The target is a 3-hydroxyacyl-ACP dehydratase from an unclassified Lentisphaerota bacterium.

Target sequence: MSDSFLRNALRQRLRAIAIADDRRSGSLSITFDRAFPGFDGHFAEQSIVPGLCFIQLAVILAEEIRSQPTRLAEIIRLKSLKPIQPEESVNLALTRRNGRWQAVTTTPAGETVCQLLFTVKDA

Starting nanobody, numbered sequentially along the chain: QVQLQESGGGLVQAGGSLRLSCAASGSISDFPVTGWYRQAPGKQRELLASIINFGLTNYADSVKDRFTISRDNAKNTVYLQINSLKPEDTAVYYCNSKTVDDDLTEYHYWGQGTQVTVSS

This is the structural model for those sequences.
Amino acid sequence: MSDSFLRNALRQRLRAIAIADDRRSGSLSITFDRAFPGFDGHFAEQSIVPGLCFIQLAVILAEEIRSQPTRLAEIIRLKSLKPIQPEESVNLALTRRNGRWQAVTTTPAGETVCQLLFTVKDA
Amino acid sequence: QVQLQESGGGLVQAGGSLRLSCAASGSISDFPVTGWYRQAPGKQRELLASIINFGLTNYADSVKDRFTISRDNAKNTVYLQINSLKPEDTAVYYCNSKTVDDDLTEYHYWGQGTQVTVSS
């Protein structure tokens, strides 16, 4: 699956997007329904959300906060802590600081799914 | 050094309401996840509600129609409005905030708790 196809599939599923007035932080929610293309044709009996989805979600939210086309420049640090299966939801919180972005993805119950420290550039 | 202070507990009649506050002081990171928990005698501490950033909220099924979590960023305070209280809601209520540093290390901060007692 191409990055633009995956990015569009993620965008179609976003909900509860909120951006702070100072445009330094934001959040979103997403549910990975069984029709999500990231599950297509690979491990039907053990489908999990590919880890790169959380990176793309963070970049999408950074793009919304920046209000201009945005792409990933560098992954400084990444921790993947909990797998996510079809029909599960996550919340992603994003904060800009010191020229970097920090994303923390959690379950609705507050368990950490993924943590990411990264930079972006104009697309 | 983050410190959390709960307030707003007390004795209330069944059917009543309280507003609990969790005030944060010190160097709170820009992006805390804050949750409200309770622990009744002889029971395990349970998560009631959480708020991420300014708008993403989650609730335990047991309280979702009666409790509301909110955040006032100007006061650096998270609230839990608890309505239609029942004797079963009697517990010590705690807030917890989670921060993540630049090494992606999580830090958890707890308040001391505030007692809520609901009489019949």

Every structure and binding effect described here is a computational prediction, not a measurement.

## Trial 1: D103->N

The CDR3 mutation D103->N leaves computed binding about where it was. The aspartate forms a salt bridge with target R77, and the similarly shaped but neutral asparagine hydrogen-bonds to the same arginine. Binder D102 also gains a backbone hydrogen bond to R77, while framework L47 loses contact with target A109. A polar partner appears to be enough at 103, but with no gain, the starting design remains the parent sequence.

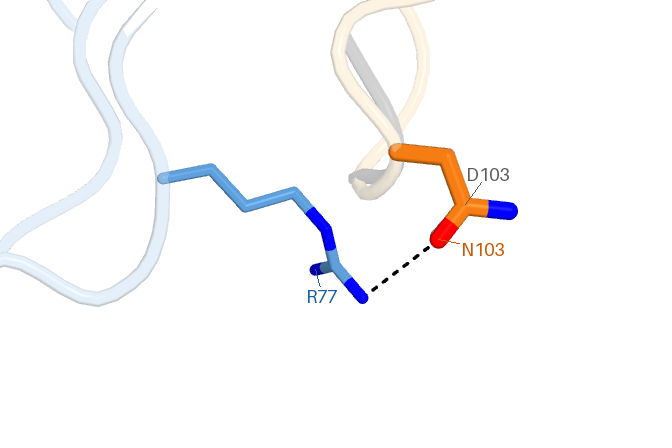
D103->N beside target R77, with the old side chain in gray, the new one in orange and target residues in blue. In every panel, a dashed line is a polar contact in that particular model; the discussion ignores those that don't recur across predictions.

## Trial 2: D101->N

The same swap two residues earlier, D101->N, ranks lower. D101 hydrogen-bonds to target Q102 through its backbone, which asparagine could also do, yet the mutant has no reliably modelled binding position. The contacts do not explain the loss, and the parent keeps its aspartate.

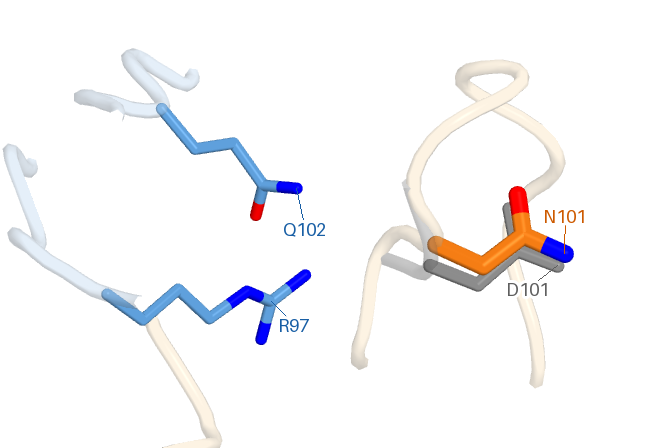
D101->N with target R97 and Q102.

## Trial 3: D102->Q

In CDR3, D102->Q is computed to be unfavorable and is dropped. The aspartate only grazes target R77, R97, Q102 and L117, and the glutamine is just as loosely placed near R77, N98, R100 and L117. With several arginines nearby, the negative charge may help even without close contact.

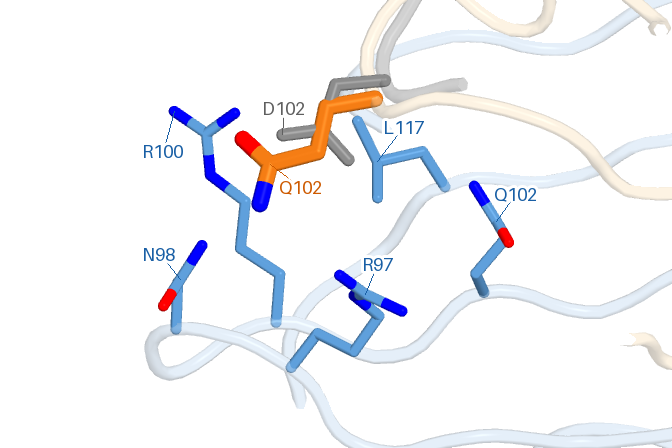
D102->Q among target R97, N98, R100, Q102 and L117.

## Trial 4: S29->P, I52->T, N53->I

Combining S29->P in CDR1 with I52->T and N53->I in CDR2 ranks far lower. In the parent, S29 brushes target R97, I52 rests against N91 and A93, and N53 lies on S27 while hydrogen-bonding to the G26 backbone. Isoleucine cannot make that side-chain bond, and proline restricts a loop's shape. However, the variant's placement is uncertain and no single mutation can be blamed. All three are discarded.

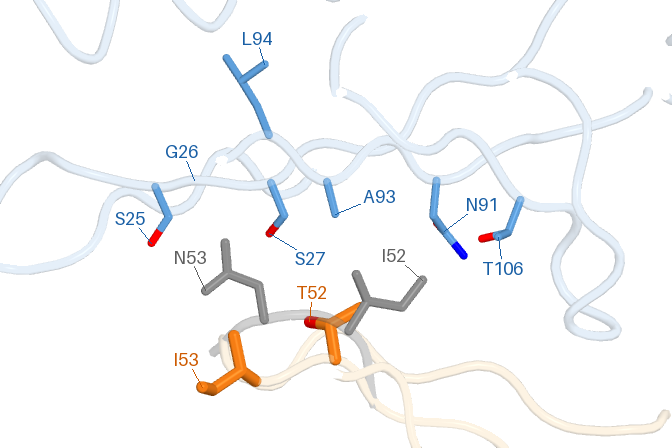
N53->I and I52->T near target G26, S27, N91 and A93.

## Trial 5: D30->R, D102->F, E106->N

Computed binding falls sharply with D30->R, D102->F and E106->N, and no dependable complex emerges. Originally, D30 touches target T95, D102 sits loosely near R77 and R97, and E106 hydrogen-bonds to T112 and Q115. Removing three negative charges and adding a positive one plausibly suits this arginine-rich surface poorly. The parent stands.

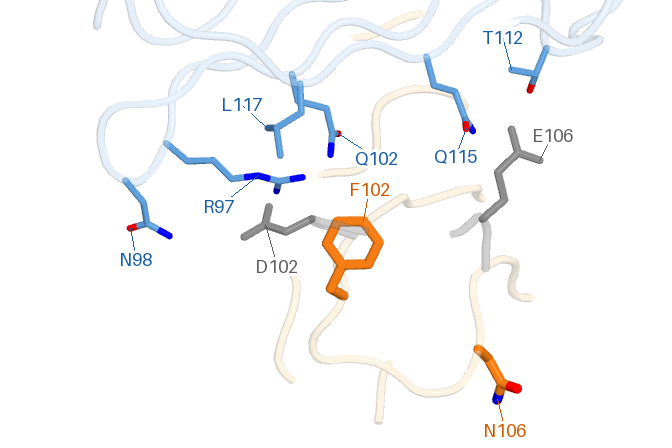
D102->F and E106->N, overlaid on the parent's pose, with target R97, Q102, T112 and Q115.

## Trial 6: L104->Y

On its own, the CDR3 mutation L104->Y is strongly disfavored by the calculation. The leucine nestles against target R77, L78, K79, Q115 and L116, and its backbone hydrogen-bonds to K79. With tyrosine, the model cannot settle on how the proteins meet. Leucine's branched, nonpolar shape probably fits this patch in a way that a flat ring with a hydroxyl does not, so leucine stays.

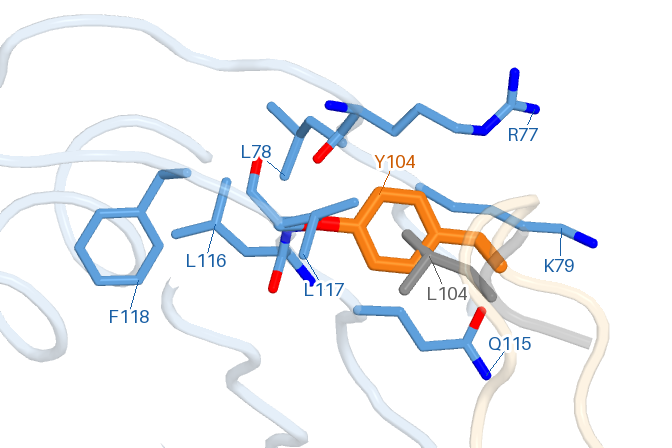
L104->Y against target R77, L78, K79, Q115 and L116.

## Trial 7: F31->H

F31->H in CDR1 makes no appreciable difference to the ranking. Phenylalanine covers target A93, L94 and T95, whereas the more polar histidine holds no consistent contact. Binder D102 picks up a backbone hydrogen bond to target R77. Either that compensates or the phenylalanine contributes little. The parent is unchanged.

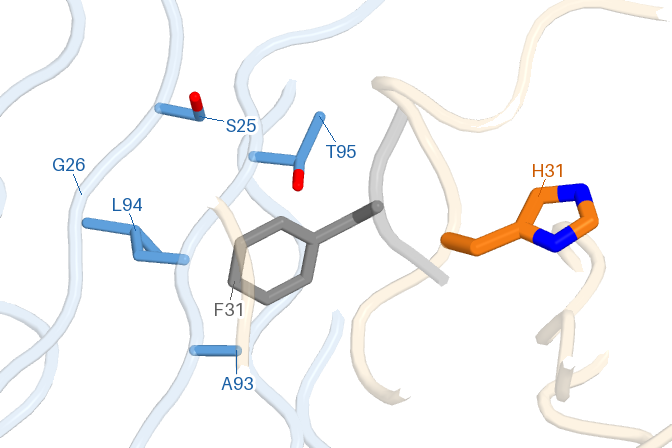
F31->H beside target A93, L94 and T95.

## Trial 8: K98->D

The charge reversal K98->D in CDR3 is predicted to impair binding severely and is rejected. Lysine hydrogen-bonds to target T112 and the backbone of G110. Aspartate is much shorter and cannot donate a hydrogen bond to a backbone carbonyl, which may be why no convincing bound arrangement is found. Extra negative charge does not appear to help everywhere on this surface.

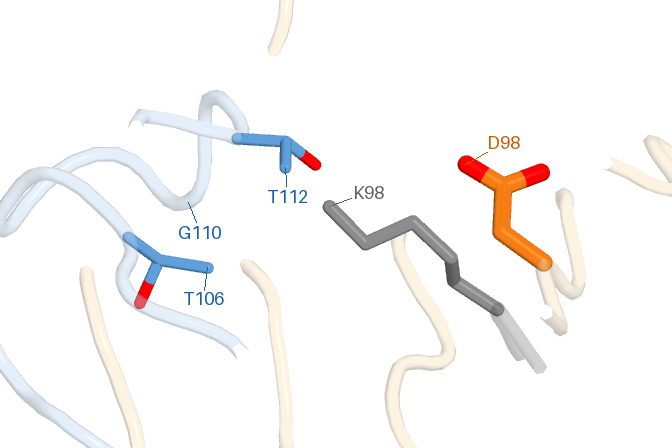
K98->D near target T106, G110 and T112.

## Trial 9: I52->S, D101->T, L104->E

Together, I52->S, D101->T and L104->E rank far below the parent, with no trustworthy docking position. They alter the binder's contact with target N91 and A93, the residue bonded to Q102, and the leucine lying against R77 through K79. Earlier single mutations at 101 and 104 both rank lower, so either site could contribute. None of the three is kept.

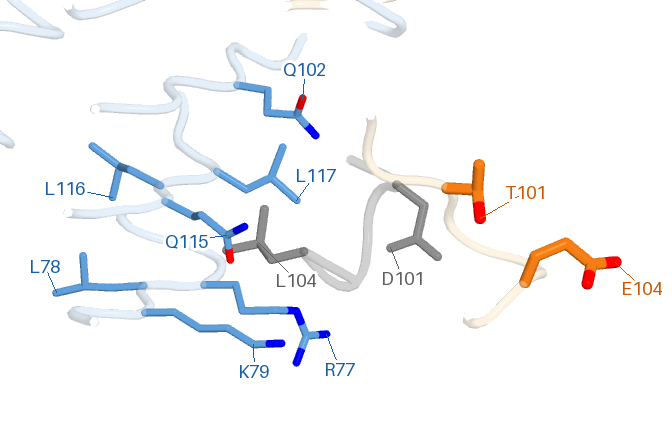
L104->E and D101->T, overlaid on the parent's pose, with target R77, K79, Q102 and Q115.

## Trial 10: F54->A

F54->A in CDR2 is predicted to improve binding greatly. The phenylalanine contacts only target A20, while the much smaller alanine reaches A18, I19, A20 and G26. Binder I52 now touches target S27, and N53 trades its hydrogen bond to G26 for bonds to S27 and T95, although L56 loses contact with N91. The likely explanation is that the bulky ring holds CDR2 away from the target's strands, and a methyl group lets it settle closer. This variant becomes the parent sequence.

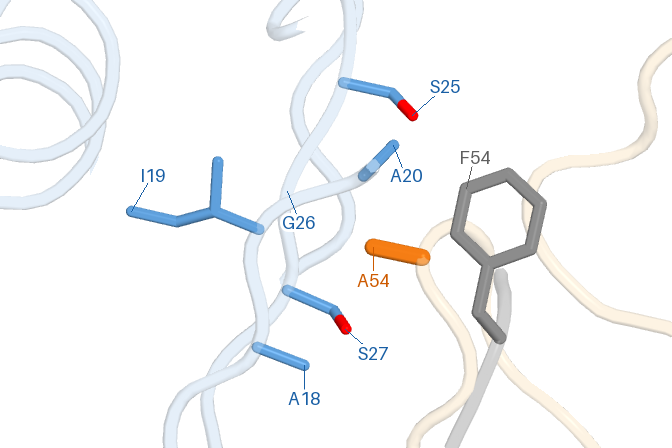
F54->A with target A18, I19, A20 and G26.

## Trial 11: P32->V, V33->L, L56->I

Computed binding goes up with P32->V and V33->L in CDR1 plus L56->I in CDR2. P32 only skims target A93, whereas valine packs against V104. At 33, the longer leucine turns a glancing contact with target T106 into a firm one. Isoleucine at 56 keeps target A16, I17, S27 and L28 and exchanges A18 for S29. Binder N53 loses its backbone bond to S27, and A54 its contact with A20.

Better nonpolar packing against the strands is a reasonable reading, though the credit cannot be divided. All three mutations join the parent.

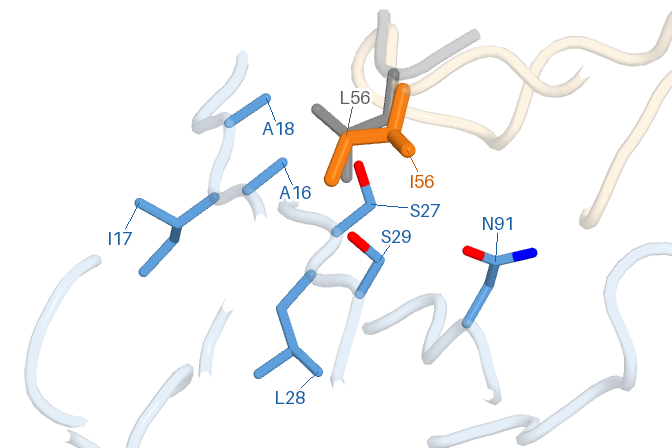
L56->I over target A16, I17, A18, S27, L28 and S29.

## Trial 12: G55->S, D103->E, L104->M

The set G55->S, D103->E and L104->M is computed to be unfavorable. Serine, like glycine, hardly meets the target near S27. Glutamate keeps the charge at 103 but loses the salt bridge to target R77. Methionine gives up target L78, K79 and L116 for Q102 and L117, and its backbone bond moves from K79 to Q115. Binder V100 also loses backbone bonds to target R97 and Q102, suggesting that CDR3 has slipped. The parent is retained.

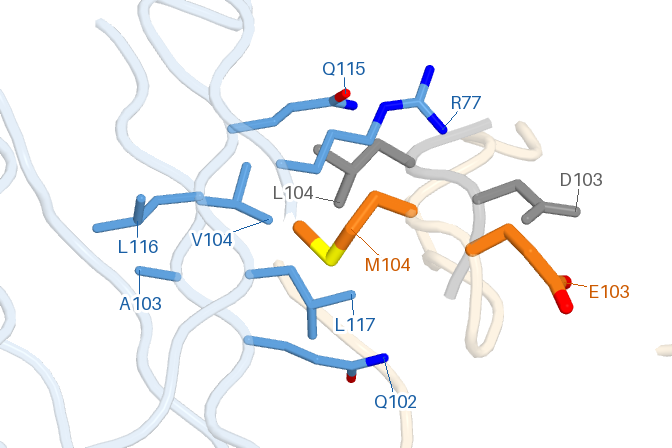
L104->M and D103->E with target R77, Q102, Q115 and L117.

## Trial 13: S50->L, D103->Y, L104->W

With S50->L, D103->Y and L104->W, the design ranks lower. Leucine at 50 packs against target A109, where serine only brushes P108, and binder N53 and N58 gain hydrogen bonds to S27 and N91. But tyrosine loses the R77 salt bridge and finds no lasting partner. Tryptophan lies against target R77, L78, Q115 and L117 without the backbone bond to K79. The CDR3 losses seem to outweigh the CDR2 gains, and the set is left behind.

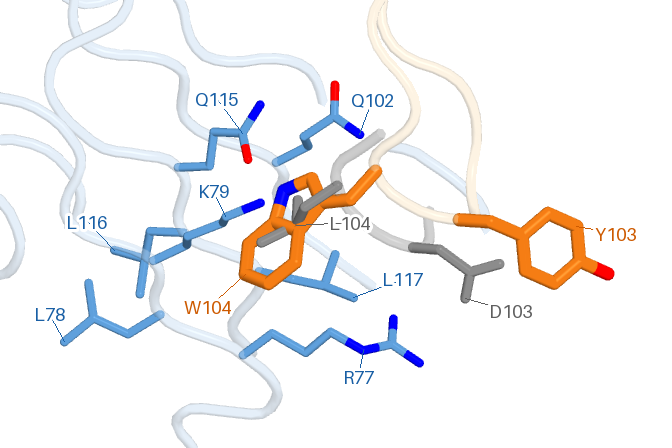
L104->W and D103->Y with target R77, L78, K79, Q115 and L117.

## Trial 14: D101->E, D102->K, D103->L

Replacing the run of aspartates through D101->E, D102->K and D103->L is disfavored by the calculation. In the current parent, D101 has its backbone bond to target Q102, D102 has a backbone bond to R77 and a salt bridge to R97, and D103 pairs with R77. All three replacements make only faint contact, and binder L104 shifts from target L78 toward L117. Neither lysine nor leucine can form a salt bridge with arginine, a plausible cost. The aspartates stay.

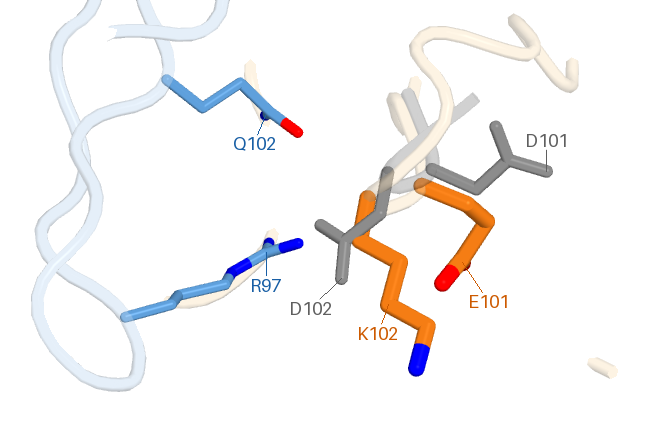
D102->K and D101->E near target R97 and Q102.

## Trial 15: D101->A, D102->G, L104->I

D101->A, D102->G and L104->I send computed binding steeply down. Alanine preserves the backbone bond to target Q102, but glycine loses the bonds to R77 and R97. Isoleucine no longer reaches target L78 or L116, and its backbone bond switches from K79 to Q115. Binder E106 gains packing against target T112 and Q115, while N58 leaves P108 and the unchanged D103 loses its salt bridge. The disturbance appears to spread beyond the mutated sites, and the parent carries on.

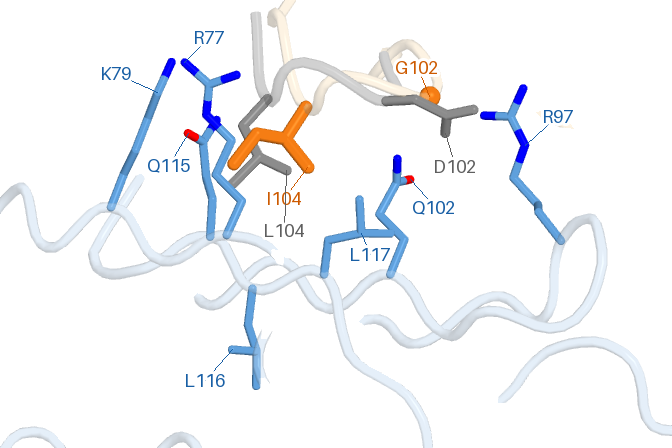
L104->I and D102->G with target R77, K79, R97 and Q115.

## Trial 16: I52->T

By itself, I52->T ranks higher and is adopted. Isoleucine packs against target S27, N91 and A93. Threonine gives up A93 but keeps the other two and hydrogen-bonds to S27, so a branched side chain with a hydroxyl seems well matched to this polar spot. Binder L33 gains contact with target G110, N53 regains its bond to G26, and A54 trades I19 for S27.

The same mutation is part of the much lower-ranked trial 4, where its companions or the different parent, still carrying F54, may account for the result.

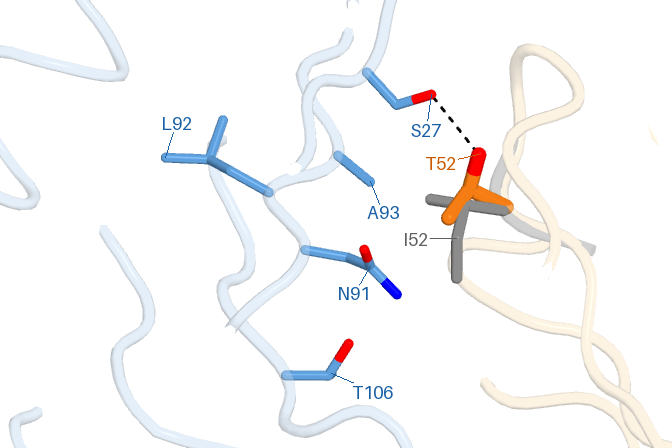
I52->T beside target S27, N91 and A93.

## What the predictions favor

The best design carries P32->V, V33->L, I52->T, F54->A and L56->I. It ranks far above the start, and its interface is predicted with confidence.

Final sequence: QVQLQESGGGLVQAGGSLRLSCAASGSISDFVLTGWYRQAPGKQRELLASITNAGITNYADSVKDRFTISRDNAKNTVYLQINSLKPEDTAVYYCNSKTVDDDLTEYHYWGQGTQVTVSS

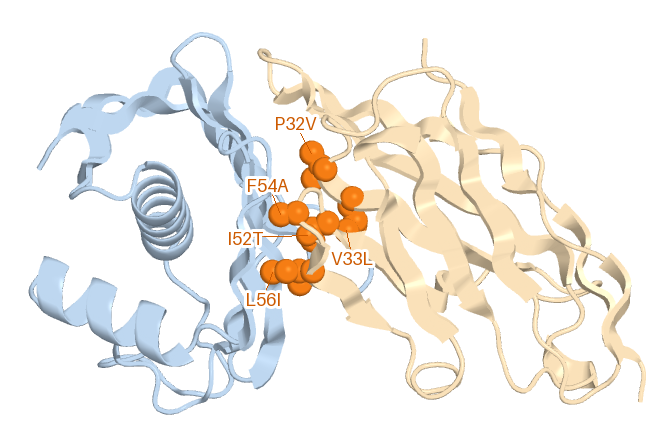
The final complex, with the target in pale blue, the binder in pale orange and the mutated side chains as orange spheres.

The predictions favor a compact CDR2 lying close to the target's strands: a small side chain at binder position 54 against target A18, G26 and S27, and threonine at 52 to hydrogen-bond with S27. Medium-sized nonpolar residues at 32, 33 and 56 are favored as a group, ending up against target V104, G110 and the strands around I17 and L28.

In CDR3, they favor the original residues. K98 supplies a long hydrogen-bond donor for target G110 and T112, and leucine at 104 fits between target R77 through K79 and Q115 and L116. Aspartates are preferred at 101 and 102, near target Q102 and R97, while 103 accepts aspartate or asparagine opposite R77. The backbone bonds of V100 and the hydrogen bonds of N53, N58 and E106 complete the modelled interface, though none of these positions is tested alone.

The things to avoid are a bulky ring at 54, an acid at 98, stripping negative charge from 101 and 102, and replacing L104, since every variant that changes that leucine ranks lower.